The target is proteinase inhibitor I78 from Morchella, a small protein that may be one domain of a longer chain. The binder is a 64-residue minibinder built from three helices. Nothing described here has been made or tested in a laboratory: the structures and the effects on binding are all computed predictions.

Target sequence: MSDKQQREFNNLRDEQAAQNRGSMKEHWEAKLLGKKVVDGAVSEASTFSKNDLPSGHRVLGKDSMMTLDYRPERLNVHVDEDGTCNRISMG

Starting design: NLLEGVSPRVARVFRREFRRLKSSMARAMFIAYFRSVVSDPGVTDKEIADTLREMGEDLRAKYQ

In the starting model, the binder lays its second and third helices, and the loop between them, against the target. Helix 2 faces a target loop: Met29, Ala32 and Tyr33 lie against the target's Leu68, with Met29 also touching Met66 and Tyr33 touching Tyr70. Further along, Ser36 hydrogen-bonds to the backbone of Tyr70, and Val37 rests on that tyrosine's side chain. In the binder's loop, Asp40 and Val43 meet the target's Pro72, and Val43 also meets Tyr70. Helix 3 carries most of the charge. Its Glu47 forms a salt bridge with the target's Arg21, while Glu54 and Asp58 pair with Arg87. Between them Thr51 touches Tyr70, and Met55, Leu59 and Lys62 gather around Met66. Each round below changes the best design so far and is compared with it.

The first round makes two swaps, S24P and T51H, and the pair is predicted to bind more tightly. It becomes the best design so far. Residue 24, in helix 2, has no steady contact with the target before or after. Thr51, in helix 3, rests on the target's Tyr70; His51 keeps that contact and adds a hydrogen bond to it. An aromatic, polar side chain plausibly suits a tyrosine, though the two swaps are not separated. Nearby, Asp40 gains contact with Tyr70, while Tyr33 loses its own and Val43 loses Pro72.

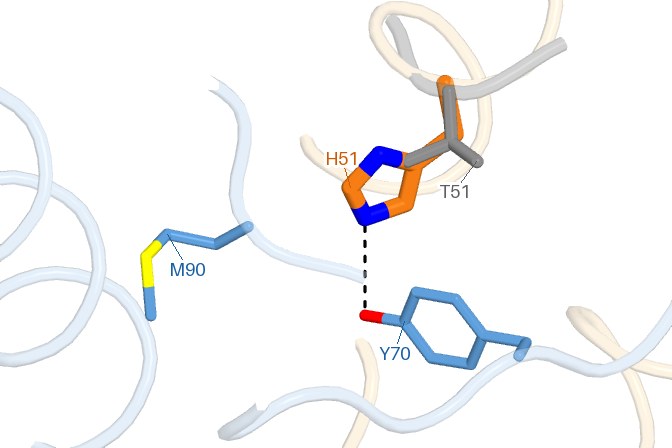
T51H on the binder, with the old side chain in gray, the new one in orange and the target's Tyr70 and Met90 in blue. These views use one predicted model apiece and draw its polar contacts as dashes; the description keeps to bonds found in a majority of the models.

The second round is a single swap in the loop, T44S. The calculation strongly disfavors it, and the best design so far stays. Thr44 rests on the target's Asp14; Ser44 has only a slight contact with Ala18. The backbone of Gly42 gains a hydrogen bond to Arg21, but this does not rescue the prediction. Serine lacks threonine's methyl group, so lost nonpolar contact is a likely cause.

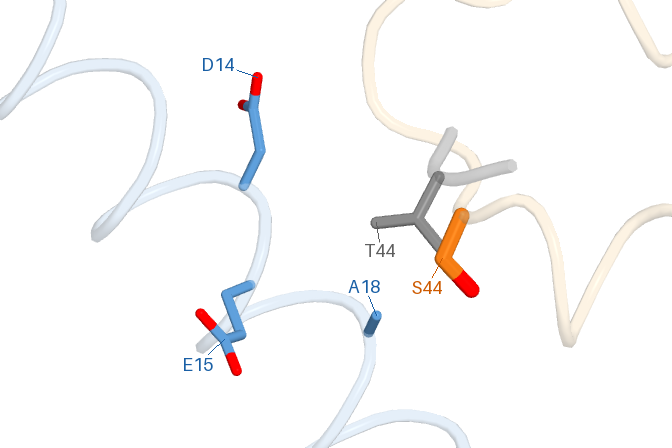
T44S in the binder's loop, beside the target's Asp14, Glu15 and Ala18.

V43M comes next, one position back in the same loop. The modelled interface deteriorates badly, and the swap is dropped. Val43 lies against the target's Tyr70, but with Met43 the model no longer settles on a reliable placement for the binder. Both side chains are nonpolar, so polarity is not the obvious problem; methionine's greater length may be.

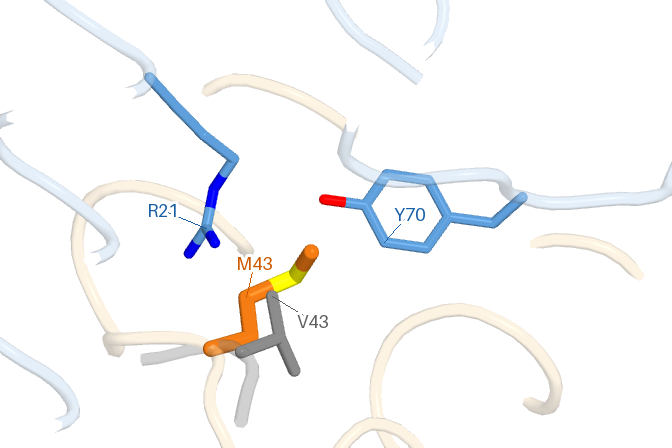
V43M in the binder's loop, with the target's Arg21 and Tyr70.

The fourth round combines M29K, T44P, E47D and D58E. Together they are predicted to bind far more weakly, and the best design so far is unchanged. Beforehand, Met29 covers the target's Met66 and Leu68, Thr44 touches Asp14, Glu47 pairs with Arg21 while touching Ala18, and Asp58 pairs with Arg87 while touching Met66. None of these contacts can be relied on afterwards. Lys29 would bring a charge to a nonpolar patch, which may be part of the cost, but the four effects cannot be told apart.

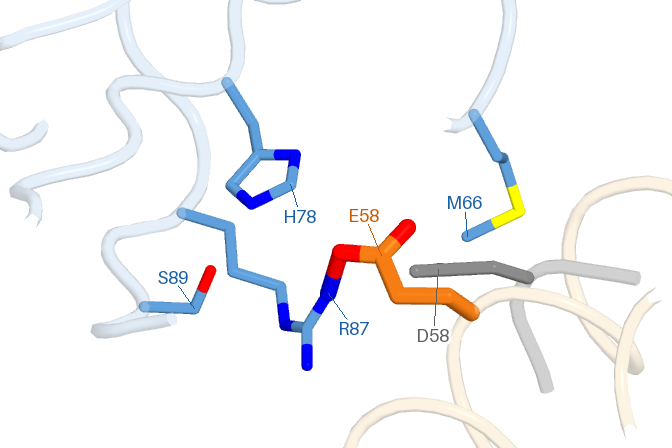
D58E on helix 3 of the binder, with the target's Met66, His78, Arg87 and Ser89.

Round five also makes four swaps: V37F, E54H, D58H and L59F. This set is expected to hurt severely and is not kept. Val37 had rested on the target's Tyr70 and Leu59 on Met66; Glu54 had a marginal contact with Arg87 and Ser89, and Asp58 a salt bridge with Arg87. The new model gives no dependable arrangement. Two acids facing an arginine disappear at once, a plausible loss, though the larger aromatic residues could matter as well.

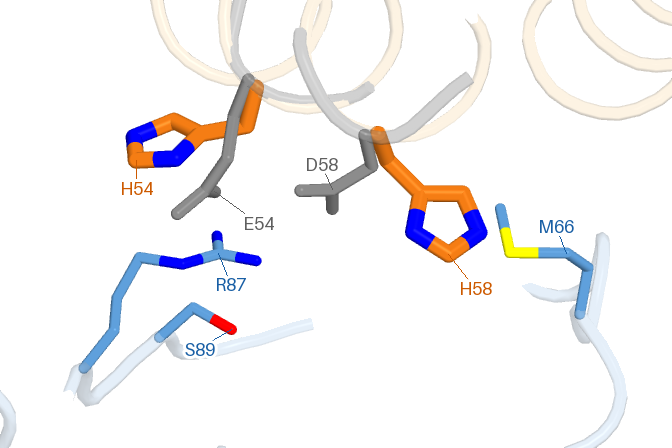
E54H and D58H, with the variant laid onto the earlier design's pose beside the target's Met66, Arg87 and Ser89.

Round six tests position 54 alone, with E54Y. The calculation disfavors it by a wide margin, so Glu54 remains. That glutamate, on helix 3, only grazes the target's Arg87 and Ser89, yet with Tyr54 the predicted placement becomes unreliable. Tyrosine carries no negative charge to offer the arginine, which is the simplest inference.

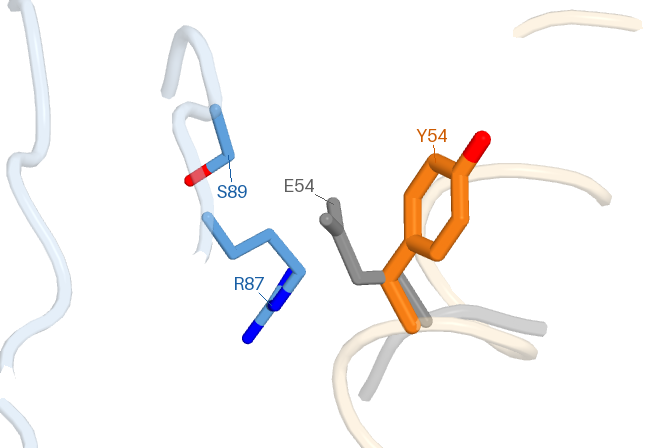
E54Y on helix 3 of the binder, near the target's Arg87 and Ser89.

The seventh round puts a smaller residue at the same place, E54V. Again the predicted binding is much weaker, and the swap is set aside. Glu54's light contact with the target's Arg87 and Ser89 gives way to a model without a trustworthy pose. Valine is far less bulky than tyrosine, so size alone does not account for both results; the missing negative charge could.

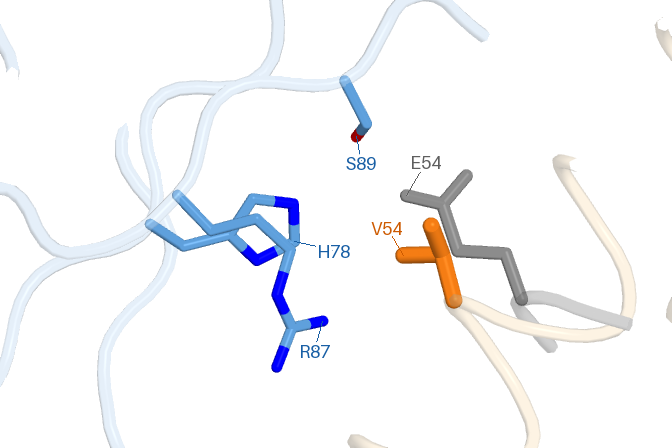
E54V on helix 3 of the binder, with the target's His78, Arg87 and Ser89.

In round eight the swap is E54W. The modelled interface deteriorates sharply once more, and the best design so far keeps its glutamate. Tryptophan offers a large aromatic surface near the target's Arg87 and Ser89, but the model finds no convincing way to seat it. As with tyrosine and valine, the acid is gone, and the same inference fits.

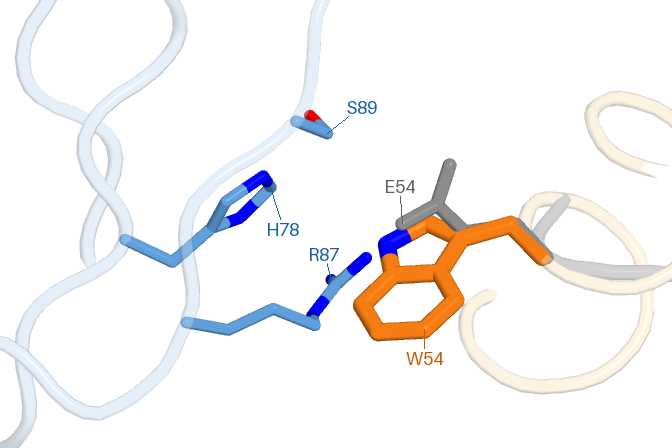
E54W, with the variant laid onto the earlier design's pose near the target's His78, Arg87 and Ser89.

Round nine joins M29A, G42A, E54R and M55F. The combination is predicted to bind far more weakly and is not carried forward. Met29 had covered the target's Met66 and Leu68, Met55 had touched Met66, and Gly42 and Glu54 had made only light contacts, with Asp14 and Arg21 and with Arg87 and Ser89 respectively. No firm interface replaces them. Arg54 would set positive charge near positive Arg87, a likely penalty, but the other three swaps may share the blame.

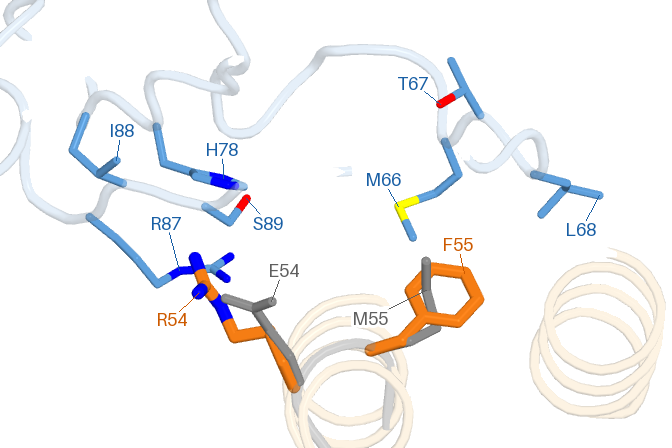
E54R and M55F, with the variant laid onto the earlier design's pose beside the target's Met66, Thr67, Leu68, His78, Arg87, Ile88 and Ser89.

The tenth round returns to the loop with one swap, T44I. It is favored by the calculation and becomes the best design so far. Thr44 touches the target's Asp14; Ile44 keeps that contact and adds Ala18, while the backbone of Gly42 gains a hydrogen bond to Arg21. Isoleucine's larger nonpolar side chain probably suits the alanine, in keeping with the loss seen when serine made this residue smaller.

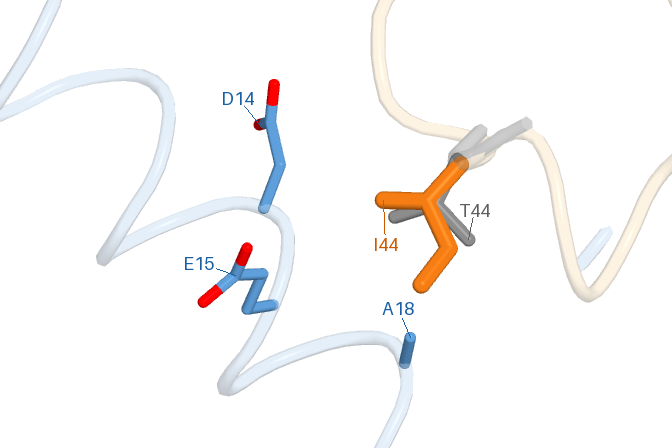
T44I in the binder's loop, with the target's Asp14, Glu15 and Ala18.

Round eleven makes four swaps, R9L, I44T, H51T and M55K. They are expected to hurt badly, and the best design so far stands. Arg9, in helix 1, has no steady contact with the target. Ile44 had touched Asp14 and Ala18, His51 had bonded to and rested on Tyr70, and Met55 had lain on Met66; the new model holds none of this with confidence. Thr44 and Thr51 give up nonpolar and aromatic surface, which may contribute. Both residues were present in the starting design, however, so their return alone hardly explains so large a drop.

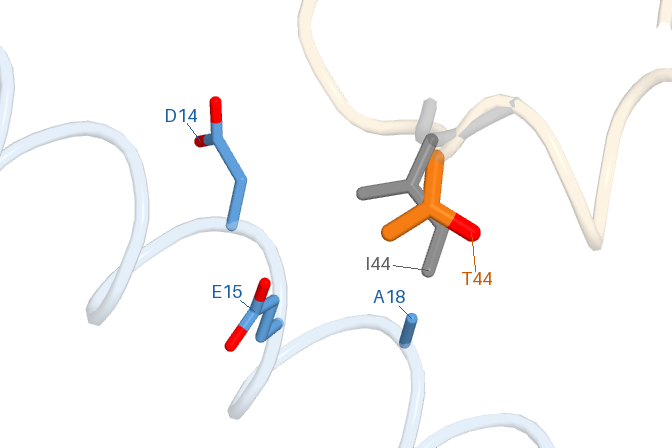
I44T, with the variant laid onto the earlier design's pose near the target's Asp14, Glu15 and Ala18.

Round twelve is D40T, at the start of the loop after helix 2. The modelled interface improves, and Thr40 is carried forward. The contacts look the same on paper: both residues touch the target's Tyr70 and Pro72. What changes is the chemistry, since threonine removes a charge and presents a methyl group, plausibly a better match for a tyrosine and a proline.

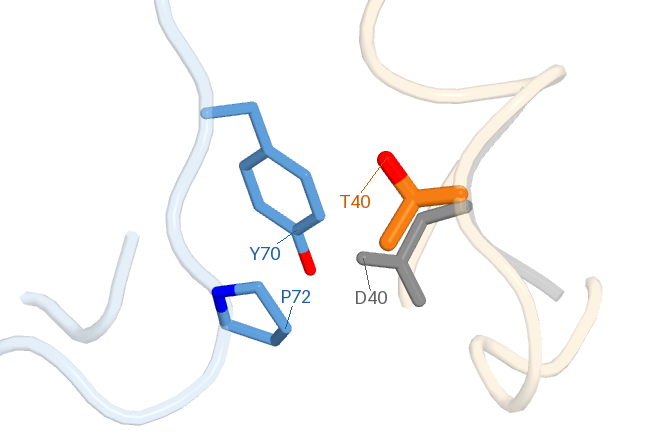
D40T in the binder's loop, against the target's Tyr70 and Pro72.

Round thirteen replaces four residues at once: M29V, Y33V, V37I and V43W. The set is predicted to bind much more weakly, leaving the best design so far in place. Met29 and Tyr33 had covered the target's Leu68, with Met29 also on Met66 and Tyr33 also on Tyr70; Val37 and Val43 had touched Tyr70, and Val43 Pro72 too. The variant has no well-defined pose. Every new residue is uncharged, so a mismatch of size is the likelier reason, though not one that can be pinned to a position.

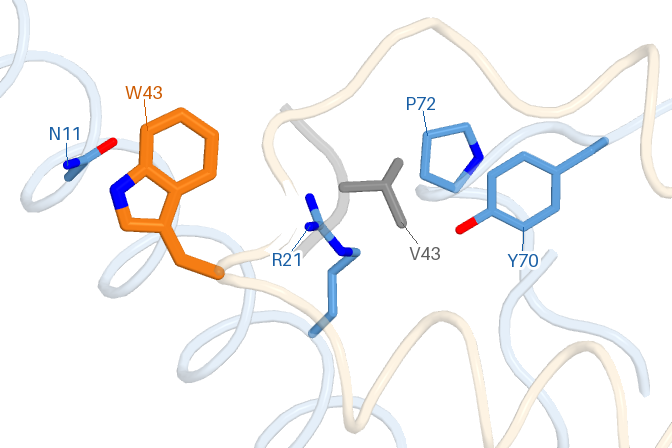
V43W, with the variant laid onto the earlier design's pose near the target's Asn11, Arg21, Tyr70 and Pro72.

Round fourteen pairs Y33E with D58E. The calculation strongly disfavors the pair, and neither swap is kept. Tyr33, on helix 2, had rested on the target's Leu68 and Tyr70, and Asp58, on helix 3, had paired with Arg87. Afterwards the binder's position is uncertain. Glu33 would place a charge against largely nonpolar surface, a reasonable suspect, while D58E keeps its charge and changes only length.

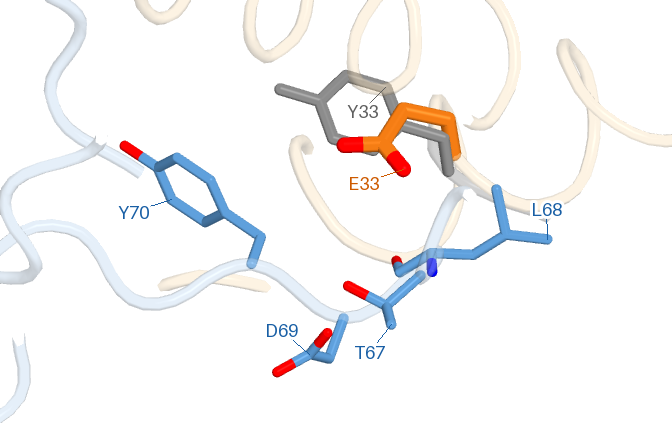
Y33E, with the variant laid onto the earlier design's pose beside the target's Thr67, Leu68, Asp69 and Tyr70.

Round fifteen brings P24S, I44T, H51T and M55K. It is expected to hurt greatly, so the best design so far remains. Here the binder sits differently on the target. Thr44 and Thr51 have no steady contact, where Ile44 had met Asp14, Glu15 and Ala18 and His51 had met Tyr70. Lys55 leaves Met66 and hydrogen-bonds to the backbone of the target's Gly34; Ser24, like Pro24, touches nothing steadily. Less nonpolar and aromatic surface may weaken the original placement, but no single swap can be held responsible.

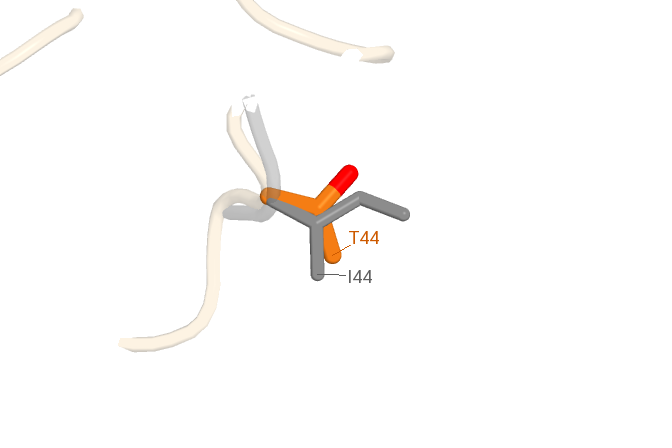
I44T, with the old binder laid onto the new pose, where no target residue is close enough to be drawn.

Round sixteen changes A32G, Y33M, V37A and M55K. This combination is predicted to bind more tightly and becomes the best design so far. Gly32 keeps a faint contact with the target's Leu68, and Ala37 still rests on Tyr70. Met33 trades Tyr33's contact with Tyr70 for one with Met66 while holding Leu68, a sensible nonpolar match. Yet Lys55 leaves Met66 and brings its positive charge close to Arg58, and the hydrogen bonds from His51 to Tyr70 and from Lys62 to the backbone of Ser64 are lost. The contacts do not explain the net gain, nor show which swap supplies it.

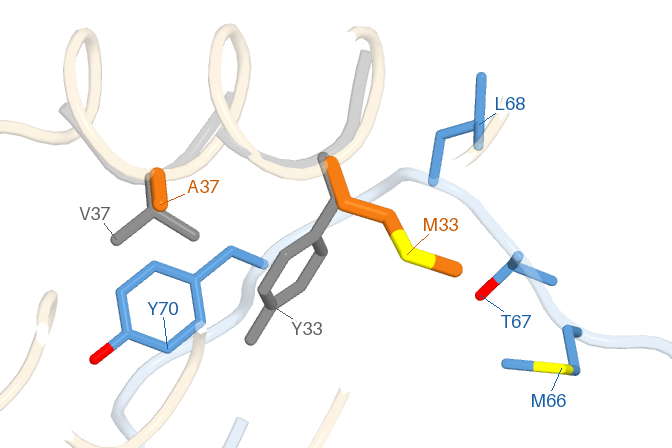
Y33M and V37A on helix 2 of the binder, with the target's Met66, Thr67, Leu68 and Tyr70.

Round seventeen applies M33L and G42S. The modelled interface deteriorates severely, and both are discarded. Met33 had covered the target's Met66 and Leu68, and the backbone of Gly42 had hydrogen-bonded to Arg21; neither contact survives in a dependable form. Leucine is also nonpolar but shorter, so reduced reach is one possible reason, with the added side chain at position 42 another suspect.

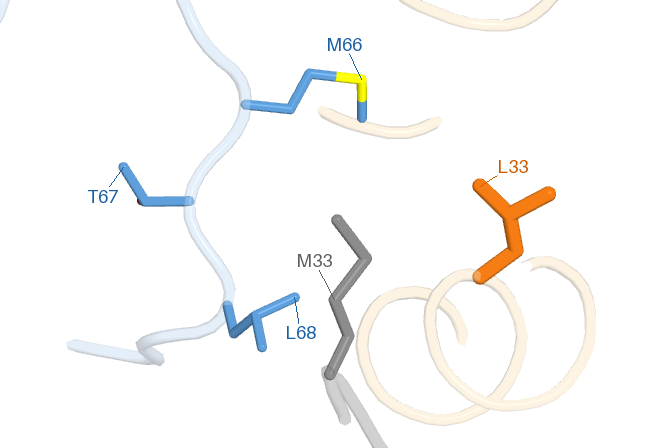
M33L, with the variant laid onto the earlier design's pose near the target's Met66, Thr67 and Leu68.

Round eighteen is the single swap V43E. It is predicted to bind far more weakly, and Val43 stays. The valine had rested on the target's Tyr70 and Pro72; with Glu43 the model gives no reliable pose. A charged side chain is probably a poor partner for that surface.

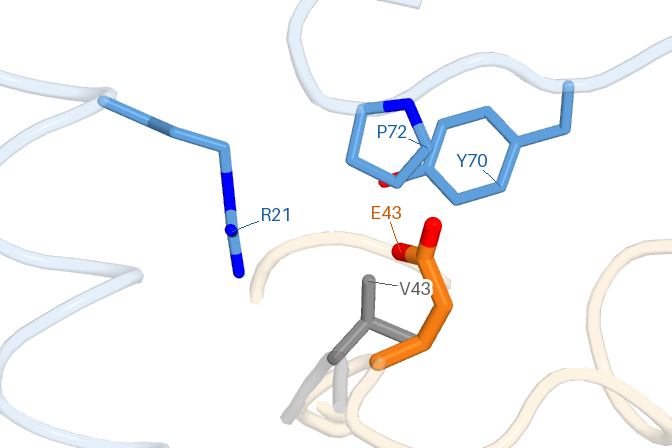
V43E, with the variant laid onto the earlier design's pose beside the target's Arg21, Tyr70 and Pro72.

The overall best is therefore the design from round sixteen, predicted to bind far more tightly than the starting design, with a confidently modelled interface.

Final design: NLLEGVSPRVARVFRREFRRLKSPMARAMFIGMFRSAVSTPGVIDKEIADHLREKGEDLRAKYQ

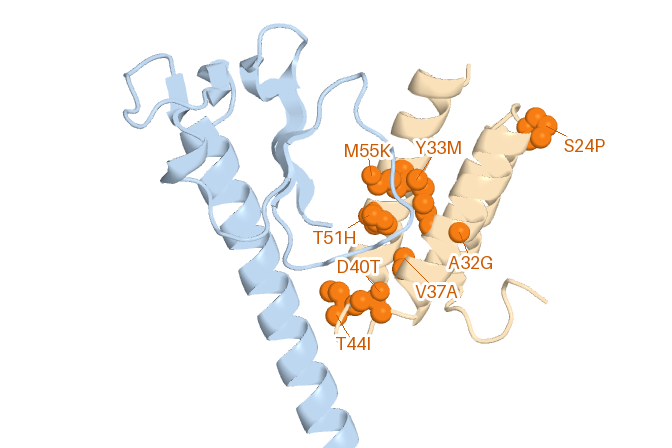
The whole final complex, with the target in pale blue, the binder in pale orange and the side chains that differ from the start as orange spheres.

Taken together, the predictions favor a binder that meets this target with nonpolar side chains on helix 2 and in the loop, and with acids on helix 3. Around the target's Met66 and Leu68, they favor long, flexible nonpolar residues at positions 29 and 33. Lysine, alanine and valine at 29, and glutamate, valine and leucine at 33, all appear in losing combinations, so the preference is suggestive rather than isolated. Beside Tyr70 and Pro72, Val43 is the clearer case: methionine and glutamate each fail alone there, and uncharged Thr40 is favored over aspartate. Position 44 rewards nonpolar bulk near Ala18, with isoleucine better than threonine and serine worse. His51 looks suitable against Tyr70, although it was never tested by itself.

Opposite Arg87, Glu54 should be left alone, since every replacement tried loses, three of them as single swaps. An acid also seems wise at 58, where aspartate is the safer choice, and Glu47 is worth keeping for Arg21, though both were changed only in combinations. Gly42 is best left without a side chain, with the same caution. Position 55 remains open: lysine appears in both losing and winning sets, and its closeness to Arg58 is no evident advantage. What the predictions most consistently warn against is removing the acid near Arg87, putting charge against Tyr70 and Pro72, and trimming the nonpolar contact at position 44.